# Reading a nanobody interface on Aste57867_19353

The surface this nanobody covers on Aste57867_19353, a protein from Saprolegniaceae, has two main parts: a loop carrying proline and cysteine, and a helix where methionine and leucines lie beside arginines.

Target sequence: MKRAEAIEYFQGRCARNPCDEDALHNLSVLYKSMGDMDQYQRYARMALLSNRGTHEHANELGLALMAQGKFDQAADQFQSALAANPSYGPSHMNLSALKARRGLYREALTHAEDALKCMPEDVPALRNMGKILDMLGRTQDAVAVNKRALALAPTDAALAHKISLQSVSRGENAQAHAHYDQYRRILGKKVDLKI

Starting nanobody: ELQLVESGGGLVQAGGSLTVSCAASGFTFSSNPTGWSRQAPGKERELVAMIGKDGLTAYADTVEGRFTISRDNAKNTLYLQMNSLKPEDTAMYYCVASPDRPGSRREETDVYWGQGTQVTVSG

Co-folded model of the target and the binder:
């Protein structure tokens, strides 16, 4: 179904029932994919109102608000999602990322830890913790979590490159070369590291 | 026997204000998502405003900042306060409710409508 036809279809369903949860959710996803963050936020909010208590809808509204730069409102929605489901890893990770974006790295680390309790092998959560640890000046700990993420996603060129760069910044040249070679092998290129 | 009865419609000049209300029987506004939709002549119904169980609200972009949805739980009555009215706000205004279905999602047919109240904005 083409995007324009899908929008028209779900708009018709919403005209017949403005609380049609499936139609509201699908419209929010379609407008998100189009970059229309105002309509994304409106339909995400309507979906939440139609399905009271679902932590997924609160989390989605939080993401829409965050995309609009409405950070306090986004934080409220991620917290509401966690009030509904304290073990919802995605909301912990999103709240962690939001806190980190605002420079609140200690708070961000707490939520990153909670996200990993819920999702111990989630590569995005491990990468998020690595970023936060790096910002706190705990680069050795950041390298350790990024290595865990790389072990779970061994073809992730960006992780290998990140570890290489972190190793350079720490003066660990052998480790930097090893992970740069891994990065290059994943990309299928040969380049000698001159440092 | 769910019934939704709108009232308060009428003729108003552009720039004016009007409040419409909806009384419910067999249904509790504070326990369900409810809202207002409108239908202009020759057009499909469109959502104007929603209010959830927790009091969270949502508005169409065409009315946001001008319209306010609220409810009085003691009277079991839903309100739409419309300010800065424009001729394009002229429509039949419908109270709409979608009773909760535990364990399942609300779908297209899970809806009750009132008979509507006409709002006409002149000038």
């Amino acid at each position: 179904m083409k995007r324009a036809e899908a929008i028209e279809y779900f708009q018709g369903r919403c005209a017949r029932n403005p609380c049609d949860e499936d139609a509201l959710h699908n419209l929010s996803v379609l407008y998100k994919s189009m970059g229309d963050m105002d309509q994304y936020q409106r339909y995400a909010r309507m979906a939440l109102l139609s399905n009271r208590g679902t932590h997924e809808h609160a989390n989605e509204l939080g993401l829409a608000l965050m995309a609009q730069g409405k950070f306090d409102q986004a934080a409220d929605q991620f917290q509401s999602a966690l009030a509904a489901n304290p073990s919802y890893g995605p909301s912990h990770m999103n709240l962690s990322a939001l806190k980190a974006r605002r420079g609140l790295y200690r708070e961000a680390l707490t939520h990153a830890e909670d996200a990993l309790k819920c999702m111990p092998e989630d590569v995005p959560a491990l990468r998020n913790m690595g970023k936060i640890l790096d910002m706190l000046g705990r680069t050795q700990d950041a390298v350790a979590v990024n290595k865990r993420a790389l072990a779970l996603a061994p073809t992730d060129a960006a992780l290998a490159h990140k570890i290489s760069l972190q190793s350079v910044s720490r003066g660990e040249n052998a480790q930097a070369h090893a992970h740069y070679d891994q990065y290059r092998r994943i990309l299928g290129k040969k380049v000698d590291l001159k440092i | 026997e769910l019934q939704l009865v709108e009232s308060g419609g009428g003729l108003v000049q552009a720039g004016g204000s009007l409040t419409v209300s909806c009384a419910a029987s067999g249904f509790t506004f504070s326990s369900n998502p409810t809202g207002w939709s409108r239908q202009a002549p020759g057009k499909e119904r469109e959502l104007v405003a929603m209010i959830g169980k927790d009091g969270l609200t949502a508005y169409a972009d065409t009315v946001e900042g001008r319209f306010t949805i609220s409810r009085d739980n003691a009277k079991n009555t839903l309100y739409l306060q419309m300010n800065s009215l424009k001729p394009e706000d002229t429509a039949m205004y419908y109270c709409v409710a979608s009773p909760d279905r535990p364990g399942s999602r609300r779908e297209e047919t899970d809806v009750y409508w009132g008979q509507g109240t006409q709002v006409t904005v002149s000038g």

Every structure and outcome here is a computed prediction, untested by experiment. Numbering runs sequentially along each chain, without an antibody scheme. Each variant makes substitutions in the parent sequence, meaning the best nanobody so far.

## 1. Position 54

Problem: What does leucine in place of Asp54 do in CDR2?

Solution: It ranks worse and is dropped. Asp54 has no lasting target contact, yet the variant cannot be placed reliably on the target. The contacts do not explain why.

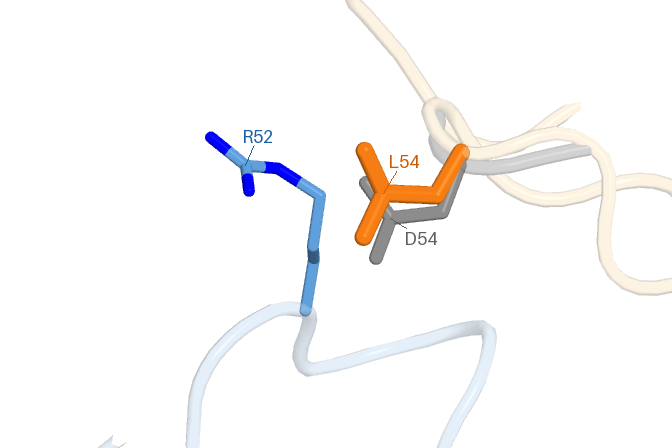
Leucine (orange) in place of Asp54 (gray), overlaid on the parent's pose, with target Arg52 (blue). Dashes in these pictures mark polar contacts in a single prediction; the description keeps to bonds found in a majority of the models.

## 2. Position 108

Problem: How does aspartate in place of Glu108 fare in CDR3?

Solution: It is predicted to be harmless, and the parent sequence stays. Glu108 lies against target Arg13 and forms a salt bridge with target Arg16. The shorter aspartate keeps neither contact, suggesting that both are dispensable.

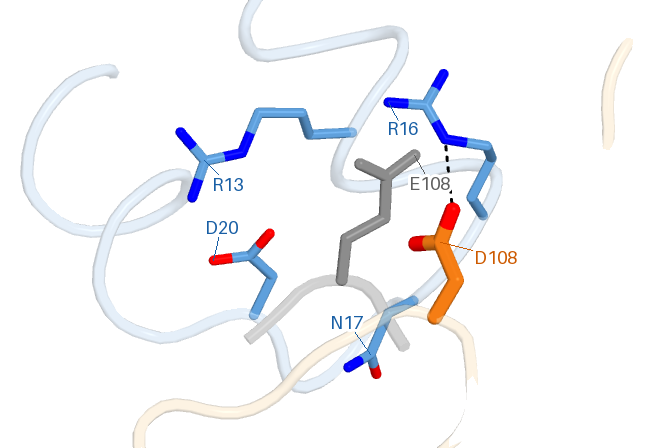
Aspartate in place of Glu108, with target Arg13, Arg16, Asn17 and Asp20.

## 3. Positions 108 and 110

Problem: What if CDR3 has asparagine in place of Glu108 and histidine in place of Asp110?

Solution: The pair is predicted to be helpful and enters the parent sequence. Neither new residue holds a steady contact, and the old links from these positions to target Arg13, Arg16 and Asn17 disappear. Binder Pro33, Ser98 and Asp100 now meet target Asn51, so CDR3 may settle differently. This variant alone cannot separate the two substitutions.

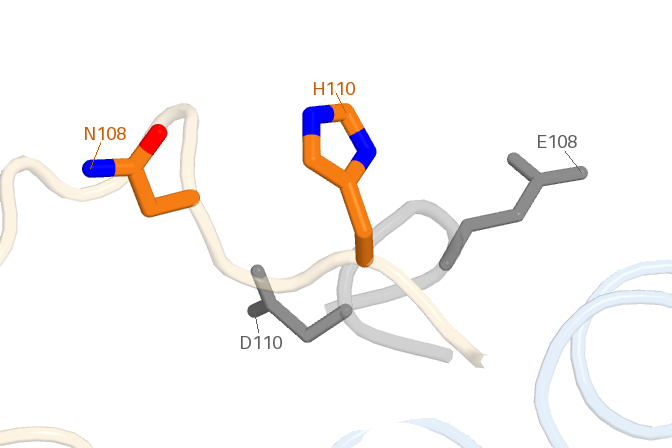
Asparagine in place of Glu108 and histidine in place of Asp110, with the old binder overlaid on the new pose.

## 4. Position 56

Problem: What follows from phenylalanine in place of Leu56 in CDR2?

Solution: The variant ranks far worse and is set aside. Leu56 rests against target Leu48 and Leu49, whereas the variant finds no dependable pose. The larger, rigid ring may not fit against this helix.

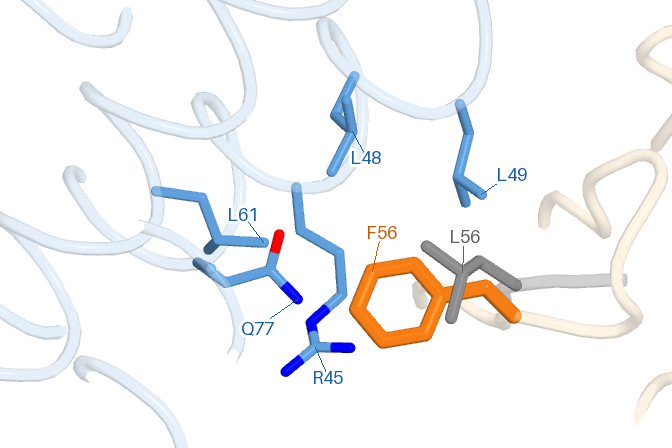
Phenylalanine in place of Leu56, with target Arg45, Leu48 and Leu49.

## 5. Position 50

Problem: How does CDR2 respond to tyrosine in place of Met50?

Solution: This is predicted to be very damaging, so Met50 stays. It nestles against target Met46 and Leu49, and with tyrosine the pose becomes uncertain. A flexible, nonpolar chain probably suits this patch better than a ring with a hydroxyl.

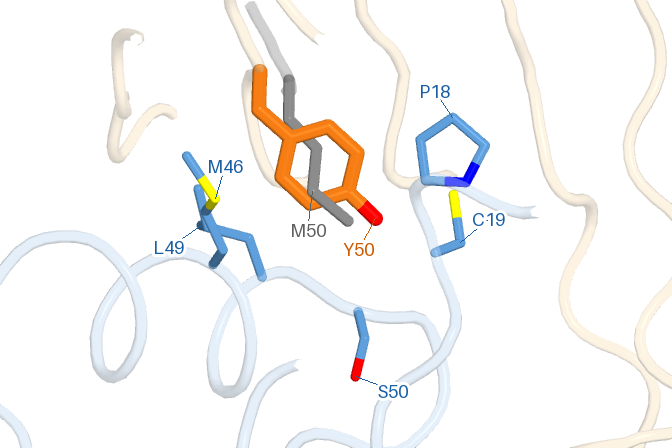
Tyrosine in place of Met50, with target Pro18, Cys19, Met46 and Leu49.

## 6. Position 32

Problem: Does serine in place of Asn32 matter in CDR1?

Solution: It is predicted to be harmful and is not kept. Asparagine grazes target Asn51, while serine grazes target Arg52. Such faint contacts leave the result unexplained.

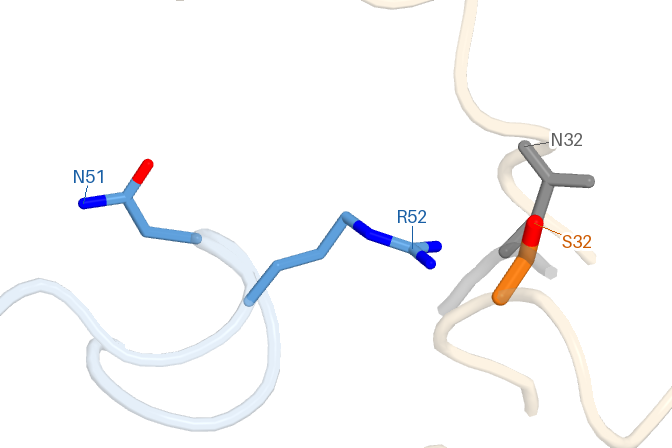
Serine in place of Asn32, with target Asn51 and Arg52.

## 7. Position 53

Problem: What about arginine in place of Lys53 in CDR2?

Solution: Arginine ranks worse, so lysine remains. The charge is preserved and only a marginal contact with target Asn51 is lost, too little to give a clear reason.

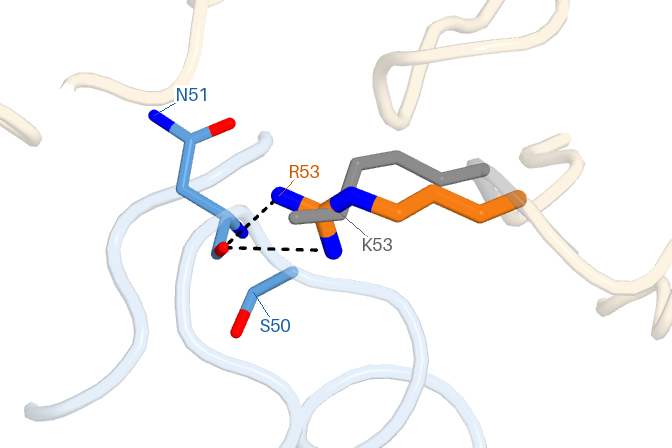
Arginine in place of Lys53, with target Ser50 and Asn51.

## 8. Positions 52 and 100

Problem: What happens with tyrosine in place of Gly52 in CDR2 and glutamine in place of Asp100 in CDR3?

Solution: The variant is predicted to bind far worse and is discarded. In the parent sequence, Gly52 brushes target Leu49 and Asp100 lies against target Asn51. The variant has no reliable pose, and either substitution could be responsible.

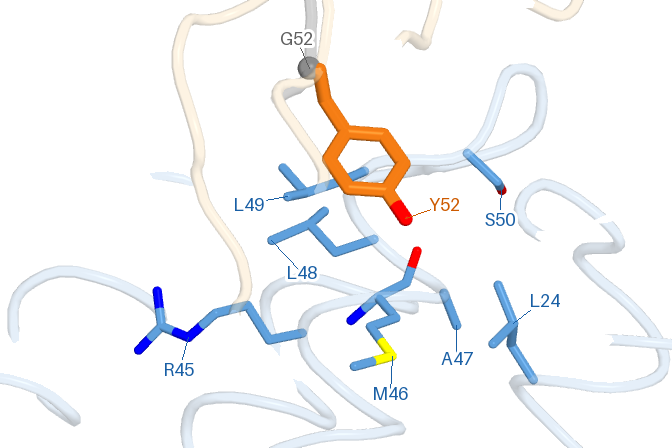
Tyrosine in place of Gly52, overlaid on the parent's pose, with target Leu24 and Arg45 through Ser50.

## 9. Position 98

Problem: How does glycine in place of Ser98 affect CDR3?

Solution: It is predicted to be harmful, and serine stays. Glycine retains the backbone hydrogen bond to target Asn51 but loses the packing against target Cys19, so even a small side chain seems useful here. Binder Tyr59 also loses its backbone hydrogen bond to target Arg42.

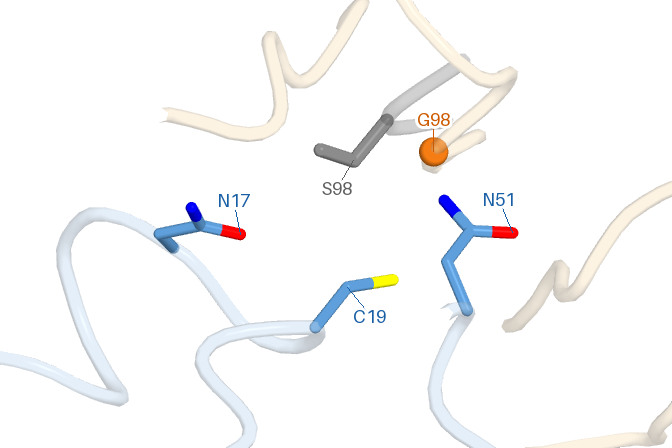
Glycine in place of Ser98, with target Asn17, Cys19 and Asn51.

## 10. Positions 52 and 99

Problem: What comes of lysine in place of Gly52 in CDR2, with serine in place of Pro99 in CDR3?

Solution: Together they rank far worse, and neither is kept. Gly52 and Pro99 only skim target Leu49 and Asn51, respectively, yet the variant cannot be positioned with confidence. Gly52 is again involved, though still not isolated.

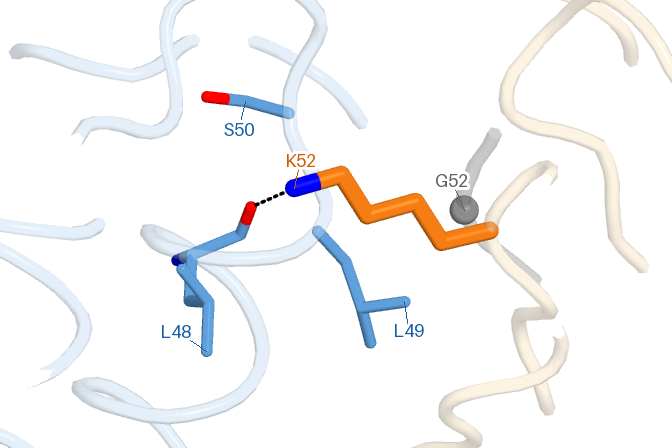
Lysine in place of Gly52, with target Leu48, Leu49 and Ser50.

## 11. Position 52

Problem: What does alanine in place of Gly52 do by itself?

Solution: It is predicted to be very damaging, so glycine remains. One added methyl group near target Leu49 is enough to leave the pose uncertain. There may be no room for a side chain, or CDR2 may need a backbone shape that glycine allows.

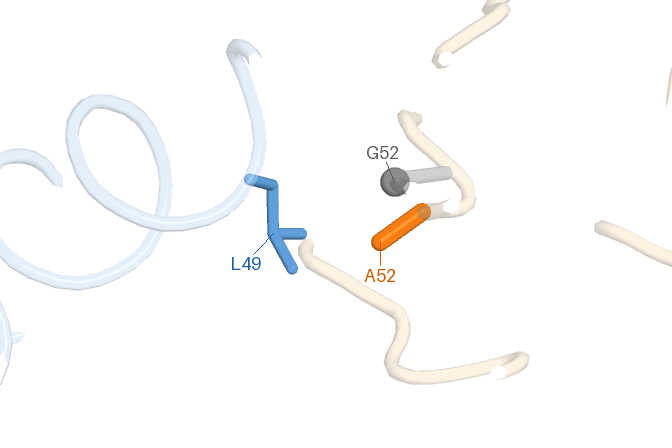
Alanine in place of Gly52, with target Leu49.

## 12. Position 52

Problem: How does aspartate in place of Gly52 compare with the parent sequence?

Solution: It too ranks far worse and is dropped. Glycine's light touch on target Leu49 gives way to an unreliable pose. Side chains of very different chemistry fare alike here, which points to space or backbone shape.

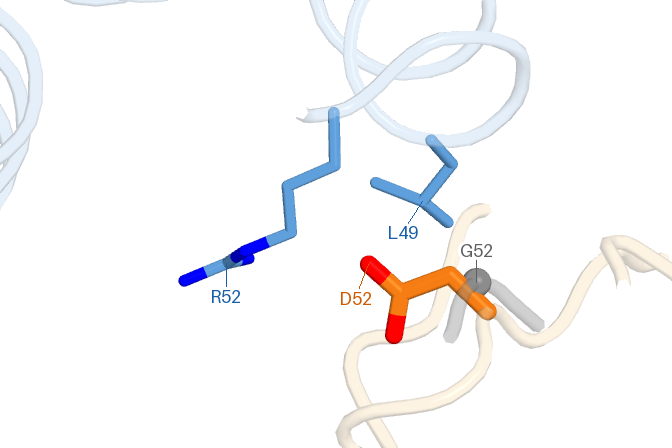
Aspartate in place of Gly52, with target Leu49 and Arg52.

## 13. Position 96

Problem: What is the effect of tyrosine in place of Val96, at the base of CDR3?

Solution: Tyrosine is predicted to be advantageous and joins the parent sequence. Valine reaches only target Pro18, whereas the ring also covers Cys19, plausibly burying more nonpolar surface. Elsewhere, binder Ala58 gains target Met46 and binder Val111 gains target Pro18, while some contacts with target Asn51 disappear.

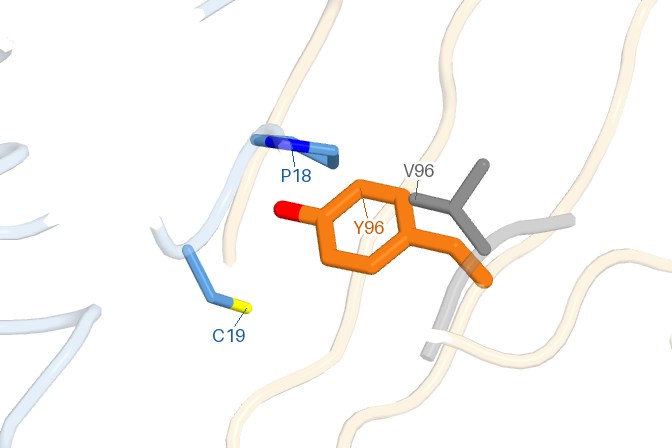
Tyrosine in place of Val96, with target Pro18 and Cys19.

## 14. Position 108

Problem: What does glutamate in place of Asn108, restoring the starting residue, change?

Solution: The variant ranks about the same, so Asn108 stays. Neither residue engages the target steadily. This hints that the gain in variant 3 owes more to His110, although the parent sequence now differs.

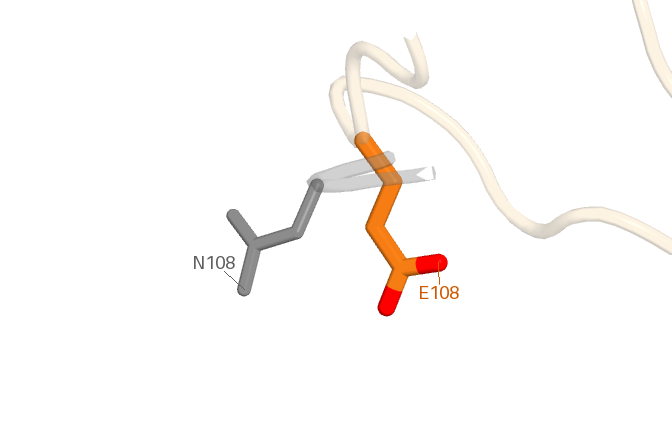
Glutamate in place of Asn108, with the old binder overlaid on the new pose.

## 15. Position 96

Problem: How does tryptophan in place of Tyr96 fare?

Solution: The variant is predicted to bind better and becomes the parent sequence. Both residues sit against target Pro18 and Cys19, so no new partner explains the gain. The broader ring may cover them more fully.

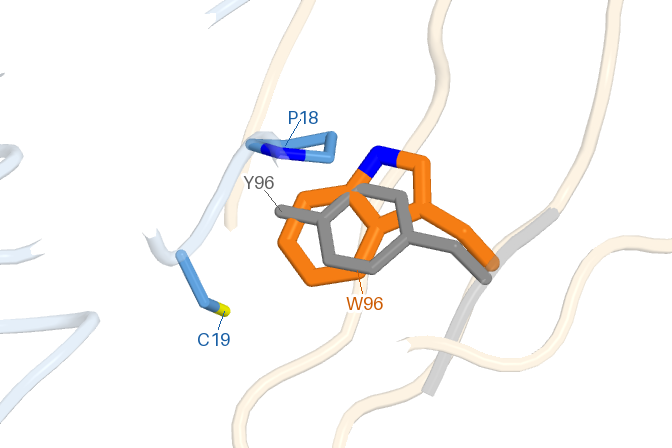
Tryptophan in place of Tyr96, with target Pro18 and Cys19.

## 16. Position 109

Problem: What results from arginine in place of Thr109 in CDR3?

Solution: It ranks worse, and threonine is retained. Thr109 lightly touches target Asn17 and Cys19. Arginine makes a backbone hydrogen bond to that asparagine but brings positive charge near target Arg52, and repulsion may outweigh the bond.

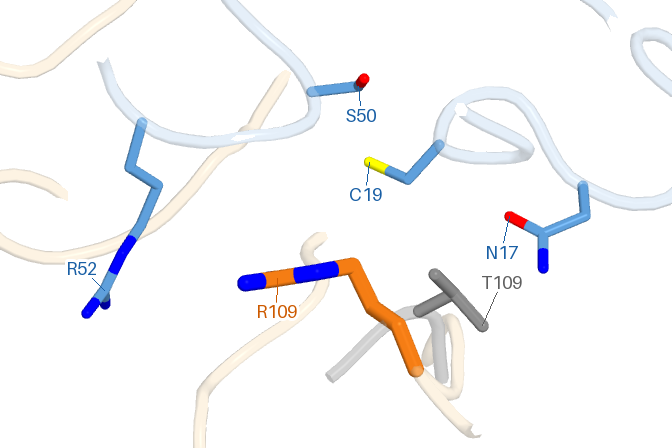
Arginine in place of Thr109, with target Asn17, Cys19, Ser50 and Arg52.

## 17. Position 96

Problem: What happens with glutamine in place of Trp96?

Solution: Binding is predicted to be far worse, so tryptophan stays. Glutamine still meets target Pro18 but loses Cys19. A narrow, polar side chain probably covers this loop less well than an aromatic face.

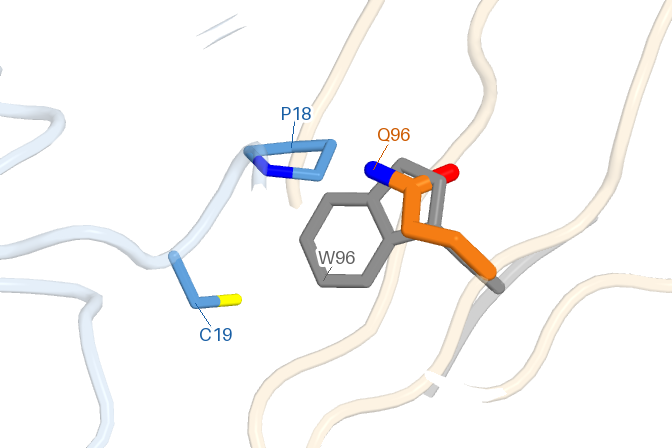
Glutamine in place of Trp96, with target Pro18 and Cys19.

## 18. Position 56

Problem: How does CDR2 take aspartate in place of Leu56?

Solution: It is predicted to be tolerated, leaving the parent sequence unchanged. Leucine lies against target Arg45, Leu48 and Leu49, while aspartate only grazes Leu49. Taken with the phenylalanine variant, this suggests that excess bulk matters more here than lost packing.

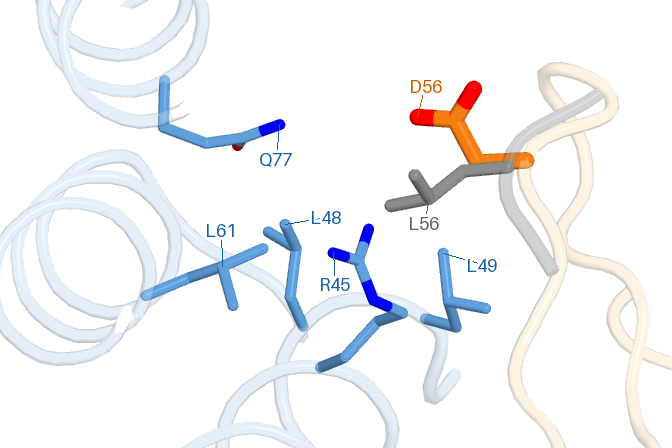
Aspartate in place of Leu56, with target Arg45, Leu48 and Leu49.

## What this target wants from a binder

The best design is variant 15, carrying Trp96, Asn108 and His110. It ranks far better than the start, and its interface is predicted with moderate confidence.

Final sequence: ELQLVESGGGLVQAGGSLTVSCAASGFTFSSNPTGWSRQAPGKERELVAMIGKDGLTAYADTVEGRFTISRDNAKNTLYLQMNSLKPEDTAMYYCWASPDRPGSRRENTHVYWGQGTQVTVSG

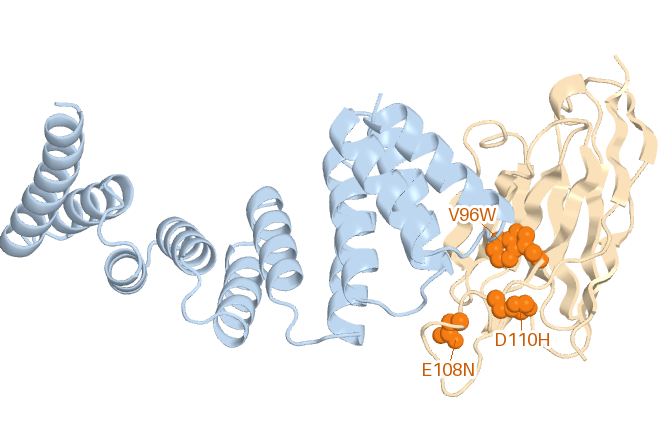
The final complex, with the target pale blue, the binder pale orange and side chains that differ from the start as orange spheres.

At target Pro18 and Cys19, the predictions favor a large aromatic residue at binder position 96, with tryptophan the best of those tried. Binder Pro33, Ser98, Val111 and Trp113 surround the same loop. On the helix, they favor the binder's flexible Met50 against target Met46 and Leu49, with glycine at binder position 52. Binder Asp61 hydrogen bonds to target Gln39 and binder Glu64 forms a salt bridge with target Arg42, though no variant tests either.

Within the binder, position 108 accepts several polar residues. The predictions favor keeping Asn32, Lys53, Asp54 and Ser98, and avoiding a side chain at 52, aromatic bulk at 50 or 56, glutamine at 96, and positive charge at 109 near target Arg52.